# Reading a Helical Minibinder, One Substitution at a Time

The target is the dinitrogenase iron-molybdenum cofactor biosynthesis protein from Syntrophomonadaceae, or possibly one domain of it. The name places it among proteins that help build the metal cofactor of nitrogenase, the enzyme that fixes nitrogen.

Target sequence: MKVAMSVEQDSDNARVDERFGRCRYFAVVDTDTKSVTFVANDASESSGAGVKAARALLKQGIDAVIVGNIGPKAFEVLARAGIPVYGGLTGTIQESLELFIQGKLGKMDMPNN

The site combines helix residues, including Val51, Lys52, Arg55, Leu58, Lys59, Lys73, Glu76, Val77, Arg80 and Ala81, with loop residues such as Ser47, Gly61, Asp63 and Gly82. It is rich in positive charge, with small greasy patches between the charges and an acidic spot at Asp63.

The binder is a 69-residue minibinder with a flexible start and two helices.

Starting binder sequence: SAAAGGADDFSDPLVRAALRAVEDLREALRPLLSEGELREVMRPINRRLAEFMDEYERELERERERQQQ

This is the structural model for those sequences.
């Protein structure tokens, strides 16, 4: 299962970034192997950054997204594509991943930004 | 009024149609497939949706630039 998180840098020890559309990178984590792939968020400085980020993640074949804050248009793209969005992104990649695996993060029914 | 045009504007009729079509297909397939099979089937479709939205936004931007000359 591939799970995306917004992060500040392209390293395994990166801090997560609460901003879905304005983060510099996404970490795409395979929950079975725990391997991490980083994807630069090229749209972080442009208008419509959240929607562009959501589209970029769909191209990566992700199964879920963990966010801090996400706007309504980005959320709708993911929701209509059937990609569940979870809130409560916190700390490091591994801390948020562990919370997700344990089922401690809440699935969002609406955007929070 | 006319939507503020673009692939990220969900009042745009073509964008709404594409999003609706993908959602409708996924829901039609859901009772026929396992969760894993549904994810596998939908991944390339979601990629195609994202590619369409990107291309459509570029088309609209080019059209706006021509009309402002």
């Amino acid at each position: 299962m591939k799970v995306a998180m917004s992060v500040e840098q392209d390293s395994d020890n990166a801090r997560v970034d609460e901003r879905f559309g304005r983060c510099r990178y996404f970490a795409v984590v395979d929950t079975d192997t725990k391997s991490v792939t980083f994807v630069a968020n090229d749209a972080s400085e442009s208008s419509g950054a959240g929607v562009k980020a959501a589209r970029a993640l769909l191209k990566q074949g992700i199964d879920a997204v963990i966010v801090g804050n996400i706007g309504p248009k980005a959320f709708e793209v993911l929701a209509r594509a059937g990609i569940p969005v979870y809130g409560g992104l916190t700390g490091t990649i591994q801390e948020s991943l562990e919370l997700f695996i344990q089922g401690k993060l809440g699935k969002m029914d609406m955007p929070n930004n | 009024s006319a939507a503020a045009g673009g692939a990220d504007d969900f009042s745009d009729p073509l964008v709404r149609a594409a999003l609706r079509a993908v959602e409708d297909l996924r829901e039609a397939l859901r009772p026929l497939l396992s969760e894993g099979e549904l994810r596998e089937v939908m991944r390339p479709i979601n990629r195609r949706l994202a590619e369409f939205m990107d291309e459509y936004e570029r088309e609209l931007e080019r059209e706006r630039e021509r009309q402002q000359q």

In the starting model, Phe10 in the binder's loop covered the target's Val77, and Leu19 on helix 1 lay against Arg80. On helix 2, Ala50 nestled among Arg55, Leu58 and Lys59, while Asp54 and Glu57 supplied negative charge.

Everything here, structures and binding outcomes alike, was computed from models of the two proteins together; nothing was measured. Each step is compared with the baseline, meaning the best design at that point.

## L19F and I45V

There is reason to expect that L19F with I45V makes binding to the target stronger, so both entered the baseline. Position 19, on helix 1, had touched only the target's Arg80; Phe19 also reached Val77. A larger aromatic surface may have helped there. Position 45, on helix 2, had no steady target contact before or after, but the pair was tested together, so neither substitution can claim the gain.

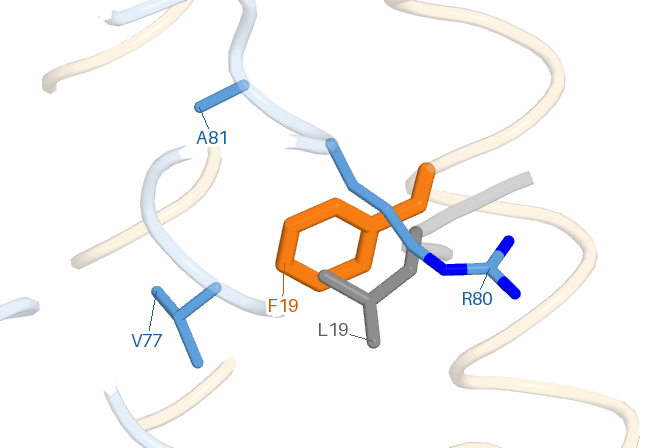
L19F beside the target's Val77, Arg80 and Ala81, with the old side chain gray, the new one orange and the target's residues blue. Only one of the repeated predictions is pictured each time, with dashes for its possible hydrogen bonds; the description keeps to bonds found in a majority of the models.

## R39Y and E51D

Regarding the target, the variant with R39Y and E51D was predicted to be a worse binder than the baseline, which stayed unchanged. Both positions are on helix 2. Arg39 had rested against the target's Asp63; Tyr39 kept that contact and added Met1. Asp51 formed a salt bridge with Lys59, which Glu51 had only grazed. The added contacts don't explain the decline, though losing Arg39's positive charge near acidic Asp63 may have mattered.

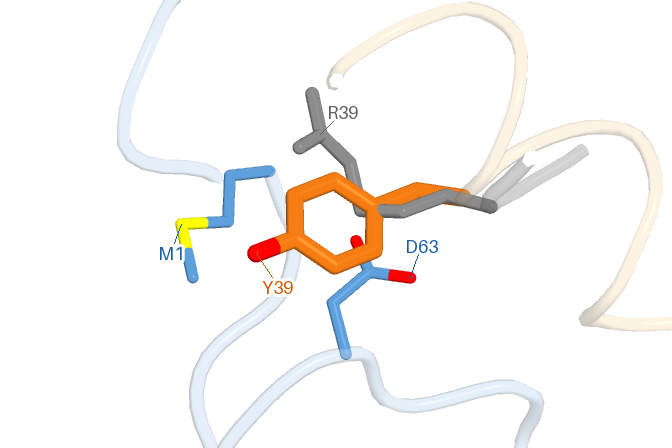
R39Y beside the target's Met1 and Asp63.

## F19L and E57G

With F19L and E57G on the binder, predicted affinity decreased greatly relative to the baseline, and neither was kept. Leu19 still touched the target's Arg80 but lost Val77. On helix 2, Glu57 had formed a salt bridge with Arg55, and Gly57, having no side chain, made no steady contact. The loss of that charge pairing is a plausible contributor, but the step can't separate it from the change at 19.

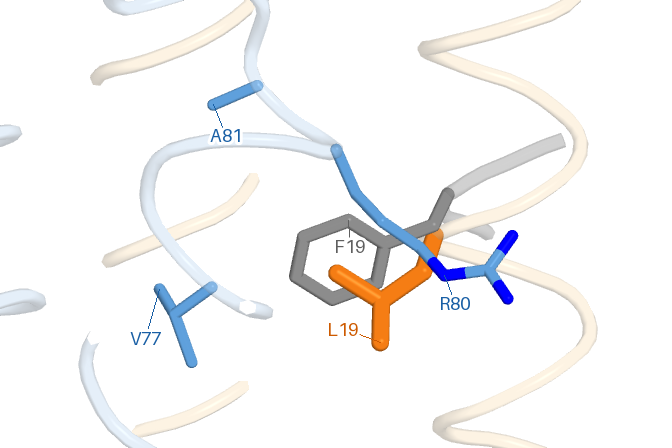
F19L beside the target's Val77, Arg80 and Ala81.

## F10L, F19L and E23Q

The binder bearing F10L, F19L and E23Q is predicted to stick to the target better than the baseline, and all three were carried forward. In the loop, Leu10 kept the target's Glu76 and Val77 and exchanged Arg80 for Lys73. Leu19 again held only Arg80. On helix 1, Glu23 had scarcely met Arg80, whereas Gln23 hydrogen-bonded to it and lay against it. That new polar contact may have helped, but the three were not tested apart. Leu19 now sat in an improved design, so F19L need not have caused the previous drop.

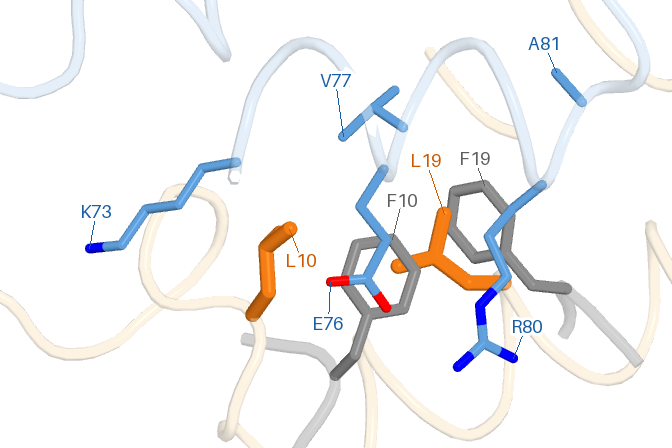
F10L and F19L beside the target's Lys73, Glu76, Val77, Arg80 and Ala81.

## Q23R, R26F and A50N

It seems that Q23R, R26F and A50N, when placed in the baseline, are strongly unfavorable to predicted binding; all were dropped. Gln23 had bonded to the target's Arg80, Arg26 had hydrogen-bonded to that residue's backbone, and Ala50 had fitted against Arg55, Leu58 and Lys59. The model found no reliable placement for the variant, so its new contacts can't be read. Arg23 would bring positive charge toward positive Arg80, one possible problem among three changes.

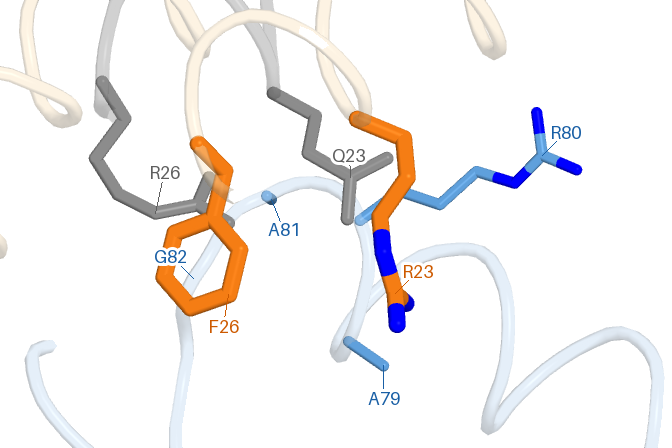
R26F and Q23R beside the target's Ala79, Arg80, Ala81 and Gly82.

## N46I, A50D and E51W

The variant with N46I, A50D and E51W — a drop, predicted to bind the target far worse. The baseline stood. All three positions are on helix 2. Asn46 had touched the target's Leu58 and Ala81 and hydrogen-bonded to Ala81's backbone; Ala50 had its usual three neighbors; Glu51 had only brushed Lys59. Again the model could not place the variant dependably. Ile46 has no side chain group able to replace Asn46's hydrogen bond, which may be part of the reason.

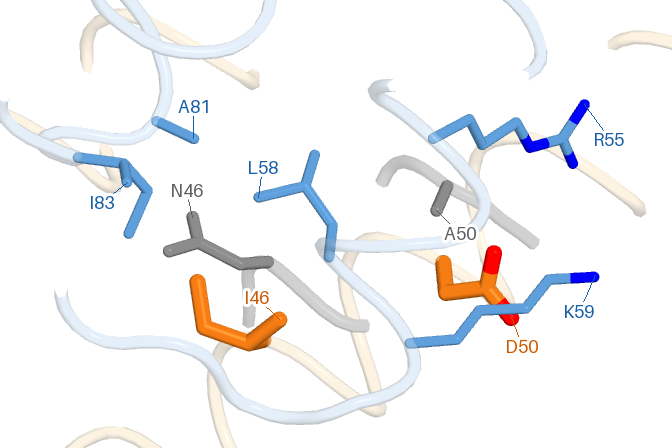
A50D and N46I beside the target's Arg55, Leu58, Lys59, Ala81 and Ile83.

## D8L, R26H and R48G

There is reason to expect that D8L, R26H and R48G together make binding to the target stronger, and all three joined the baseline. Yet the visible contacts thinned. In the loop, Asp8 had lain against the target's Gly48 and Val51, while Leu8 only grazed Arg55. On helix 1, His26 kept Gly82 but lost Arg26's hydrogen bond to the backbone of Arg80. Position 48, on helix 2, had no steady target contact either way. The contacts don't explain this gain.

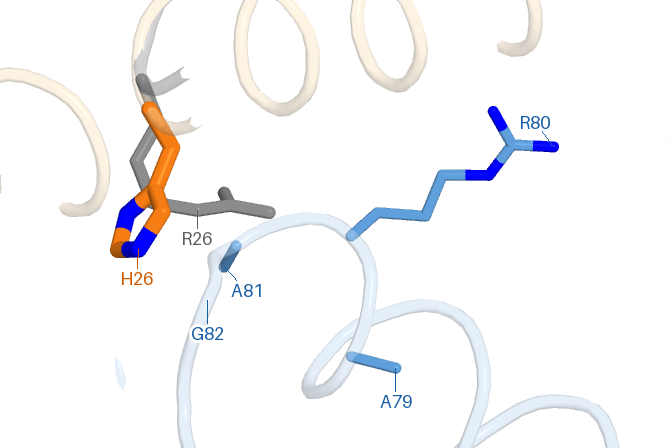
R26H beside the target's Ala79, Arg80, Ala81 and Gly82.

## N46F and D54E

Regarding the target, the variant with N46F and D54E was predicted to be a far worse binder than the baseline, and was set aside. Phe46 covered the target's Leu58, Ala81 and Ile83 but gave up Asn46's hydrogen bond to the backbone of Ala81. Also on helix 2, Glu54 kept its salt bridge with Lys59 while only touching Arg55, which Asp54 had bridged too. More greasy contact evidently didn't compensate; the lost hydrogen bond is one possible reason.

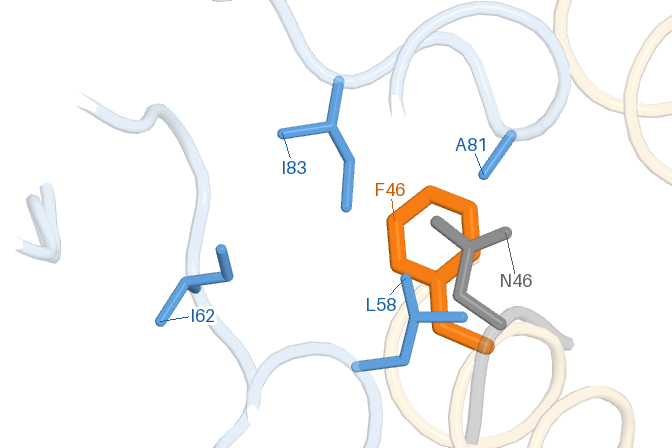
N46F beside the target's Leu58, Ile62, Ala81 and Ile83.

## R39P and L49I

With R39P and L49I on the binder, predicted affinity decreased relative to the baseline, which was retained. Pro39 barely met the target's Asp63, where Arg39 had made a fuller contact. Leu49, also on helix 2, had brushed Leu58 and Ala81; Ile49 brushed only Leu58. Proline lacks the positive charge of arginine and fits poorly within helices, so it is the likelier culprit, though not an isolated one.

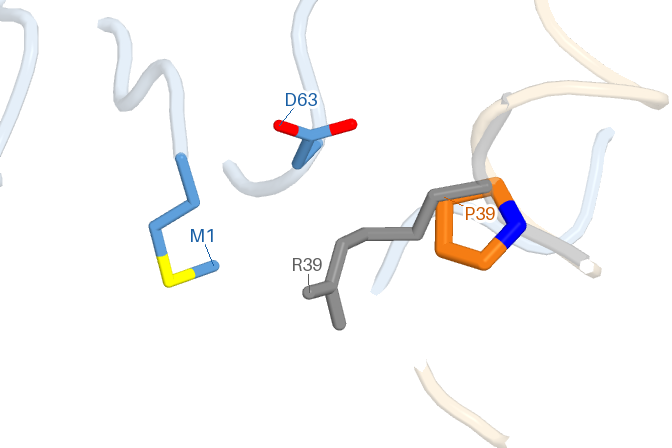
R39P beside the target's Met1 and Asp63.

## R47N, A50K and E57D

The binder bearing R47N, A50K and E57D is predicted to stick to the target far worse than the baseline, so none was adopted. On helix 2, Arg47 had only skimmed the target's Leu58 and Lys59, Ala50 had sat closely against Arg55, Leu58 and Lys59, and Glu57 had bridged Arg55. No trustworthy pose emerged for the variant. Lysine is much larger than alanine, and the space around position 50 may not accommodate it.

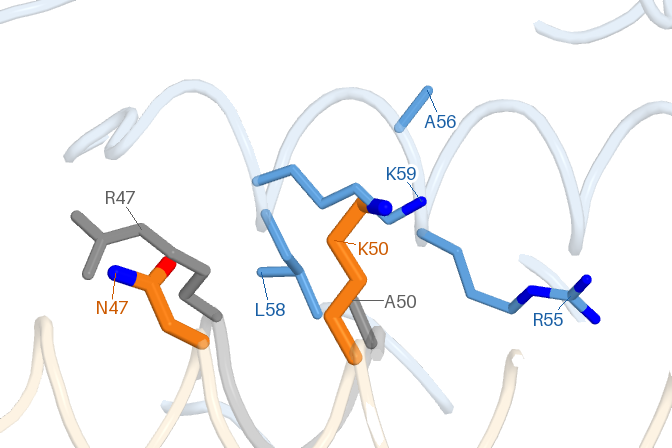
A50K and R47N, laid onto the earlier design's pose, beside the target's Arg55, Ala56, Leu58 and Lys59.

## A7E and D54E

It seems that A7E and D54E, when placed in the baseline, are inconsequential for predicted binding; the baseline was left as it was. In the loop, Ala7 had touched the target's Ser47. Glu7 hydrogen-bonded to Ser47, reached Gly48 and formed a salt bridge with Lys73. Glu54 kept Lys59 but lost Arg55. Gains at one end may have offset losses at the other. D54E was tolerated here, which makes N46F the stronger suspect in the earlier pairing.

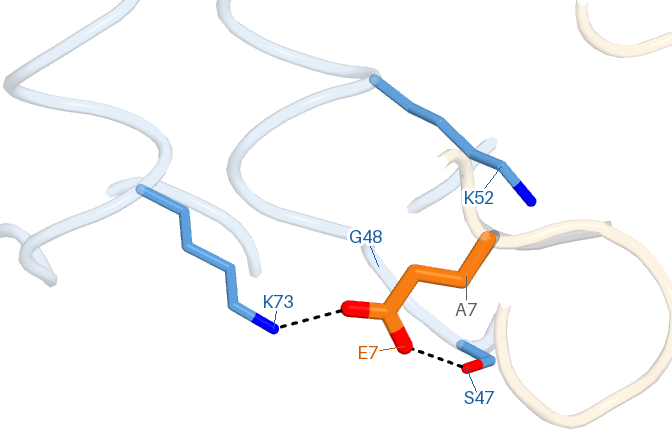
A7E beside the target's Ser47, Gly48, Lys52 and Lys73.

## G6I, A50Q and D54W

The variant with G6I, A50Q and D54W — a drop, predicted to bind the target far worse. It was not kept. Gly6, in the loop, had used its own backbone to hydrogen-bond to the target's Lys52. Ala50 had its close fit, and Asp54 bridged Arg55 and Lys59. The model gave no dependable placement for the replacements. Trp54 carries no negative charge to pair with those two basic residues, a plausible part of the loss.

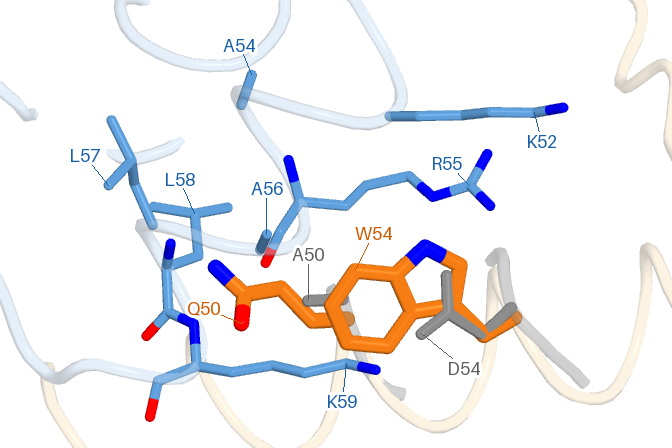
A50Q and D54W, laid onto the earlier design's pose, beside the target's Lys52, Ala54, Arg55, Ala56, Leu57, Leu58 and Lys59.

## L19Q and R39L

There is reason to expect that L19Q and R39L together make binding to the target much weaker, and the baseline held. Gln19 still touched the target's Arg80 and even hydrogen-bonded to it, but Gln23 lost its own bond there. Leu39 stayed against Asp63 without arginine's charge, and Arg43 lost its hydrogen bond to the backbone of Gly61. Swapping greasy leucine for polar glutamine may have cost more than the new bond returned.

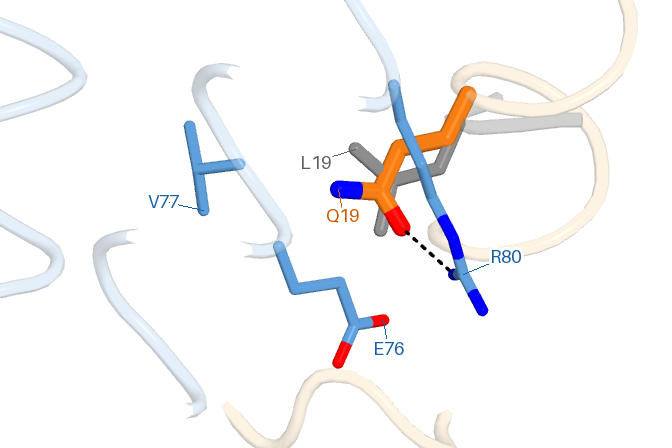
L19Q beside the target's Glu76, Val77 and Arg80.

## R39L and N46G

Regarding the target, the variant with R39L and N46G was predicted to be a worse binder than the baseline, and neither change was carried forward. Leu39 again touched Asp63. Gly46 barely met the target's Leu58 and lost both Ala81 and the hydrogen bond to its backbone. Removing Asn46's side chain offers a simple possible reason, though R39L may have contributed.

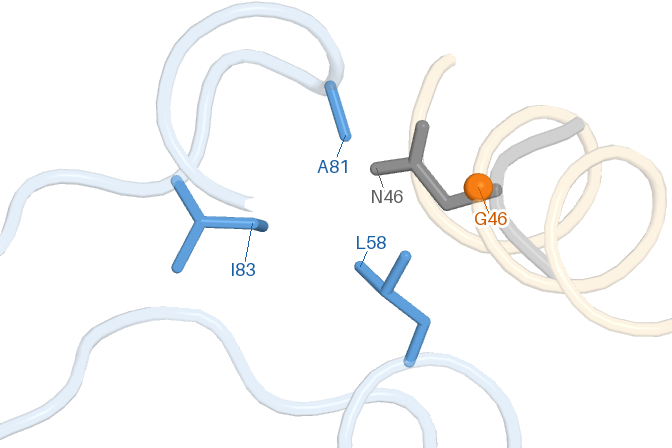
N46G beside the target's Leu58, Ala81 and Ile83.

## H26F and D54W

With H26F and D54W on the binder, predicted affinity decreased greatly relative to the baseline, which remained in place. Phe26 kept the contact with the target's Gly82 that His26 had made. Trp54 touched Arg55 but formed no salt bridge with it or with Lys59. The missing negative charge is the clearest difference, although H26F was present too.

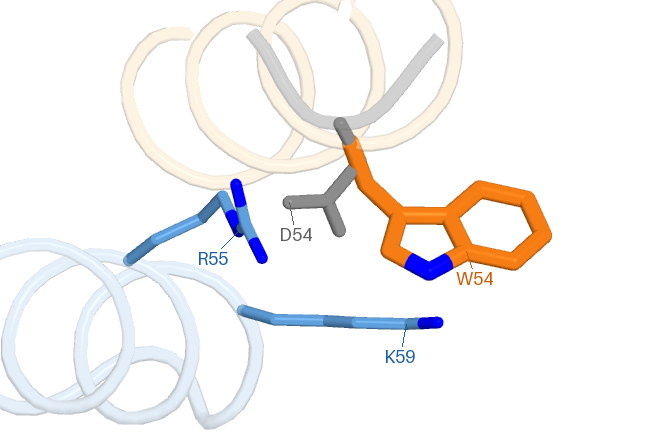
D54W beside the target's Arg55 and Lys59.

## V22T and Q23Y

The binder bearing V22T and Q23Y is predicted to stick to the target as well as the baseline, so the baseline was not replaced. On helix 1, Thr22 grazed the target's Arg80 and Ala81 just as Val22 had. Tyr23 lay against Arg80 but lost Gln23's hydrogen bond. Tyrosine's broad aromatic face may have made up for it.

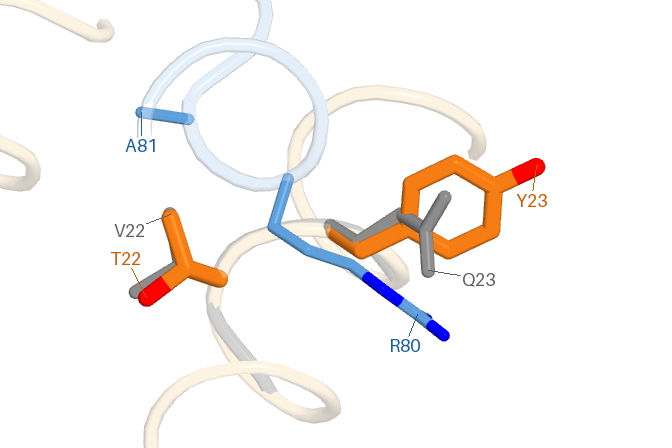
Q23Y and V22T beside the target's Arg80 and Ala81.

## The final design

The best design overall was the baseline set by D8L, R26H and R48G. Relative to the start it also carries F10L, E23Q and I45V, while position 19 is leucine again. It was predicted to bind far better than the starting design, with a confidently modeled interface.

Final binder sequence: SAAAGGALDLSDPLVRAALRAVQDLHEALRPLLSEGELREVMRPVNRGLAEFMDEYERELERERERQQQ

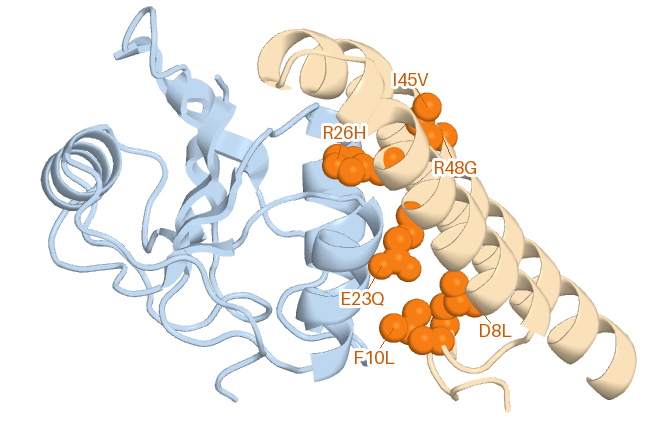
The whole final complex, with the target pale blue, the binder pale orange and the side chains that differ from the start shown as orange spheres.

## What this target wants from a binder

The predictions favor a helix 2 that keeps its chemistry. Position 50 calls for something small: alanine sits against the target's Arg55, Leu58 and Lys59, and every variant with asparagine, aspartate, lysine or glutamine there fell far behind, though always with other changes. Position 46 favors asparagine, which can reach the backbone of Ala81; isoleucine, phenylalanine and glycine all appeared in weaker variants.

Positions 54 and 57 suit negative charge facing Arg55 and Lys59. Glutamate at 54 was tolerated once, while tryptophan appeared only in large drops. At 57, even the shorter acid aspartate came with a large drop, so glutamate is the safer choice. Arginine at 39 is best left alone near Asp63, since tyrosine, proline and leucine all accompanied losses.

Helix 1 and the loop were more forgiving. Leucine serves at 10 and 19, against the helix bearing Val77 and Arg80; phenylalanine also worked at 19, whereas glutamine came with a large drop. At 23, glutamine or tyrosine can lie against Arg80, but arginine is a risk. Histidine is the predicted choice at 26, and phenylalanine there twice accompanied large losses. Above all, avoid bulk at 50 and the loss of acidic charge at 54, and don't count contacts alone: several variants gained them and were still predicted to bind worse.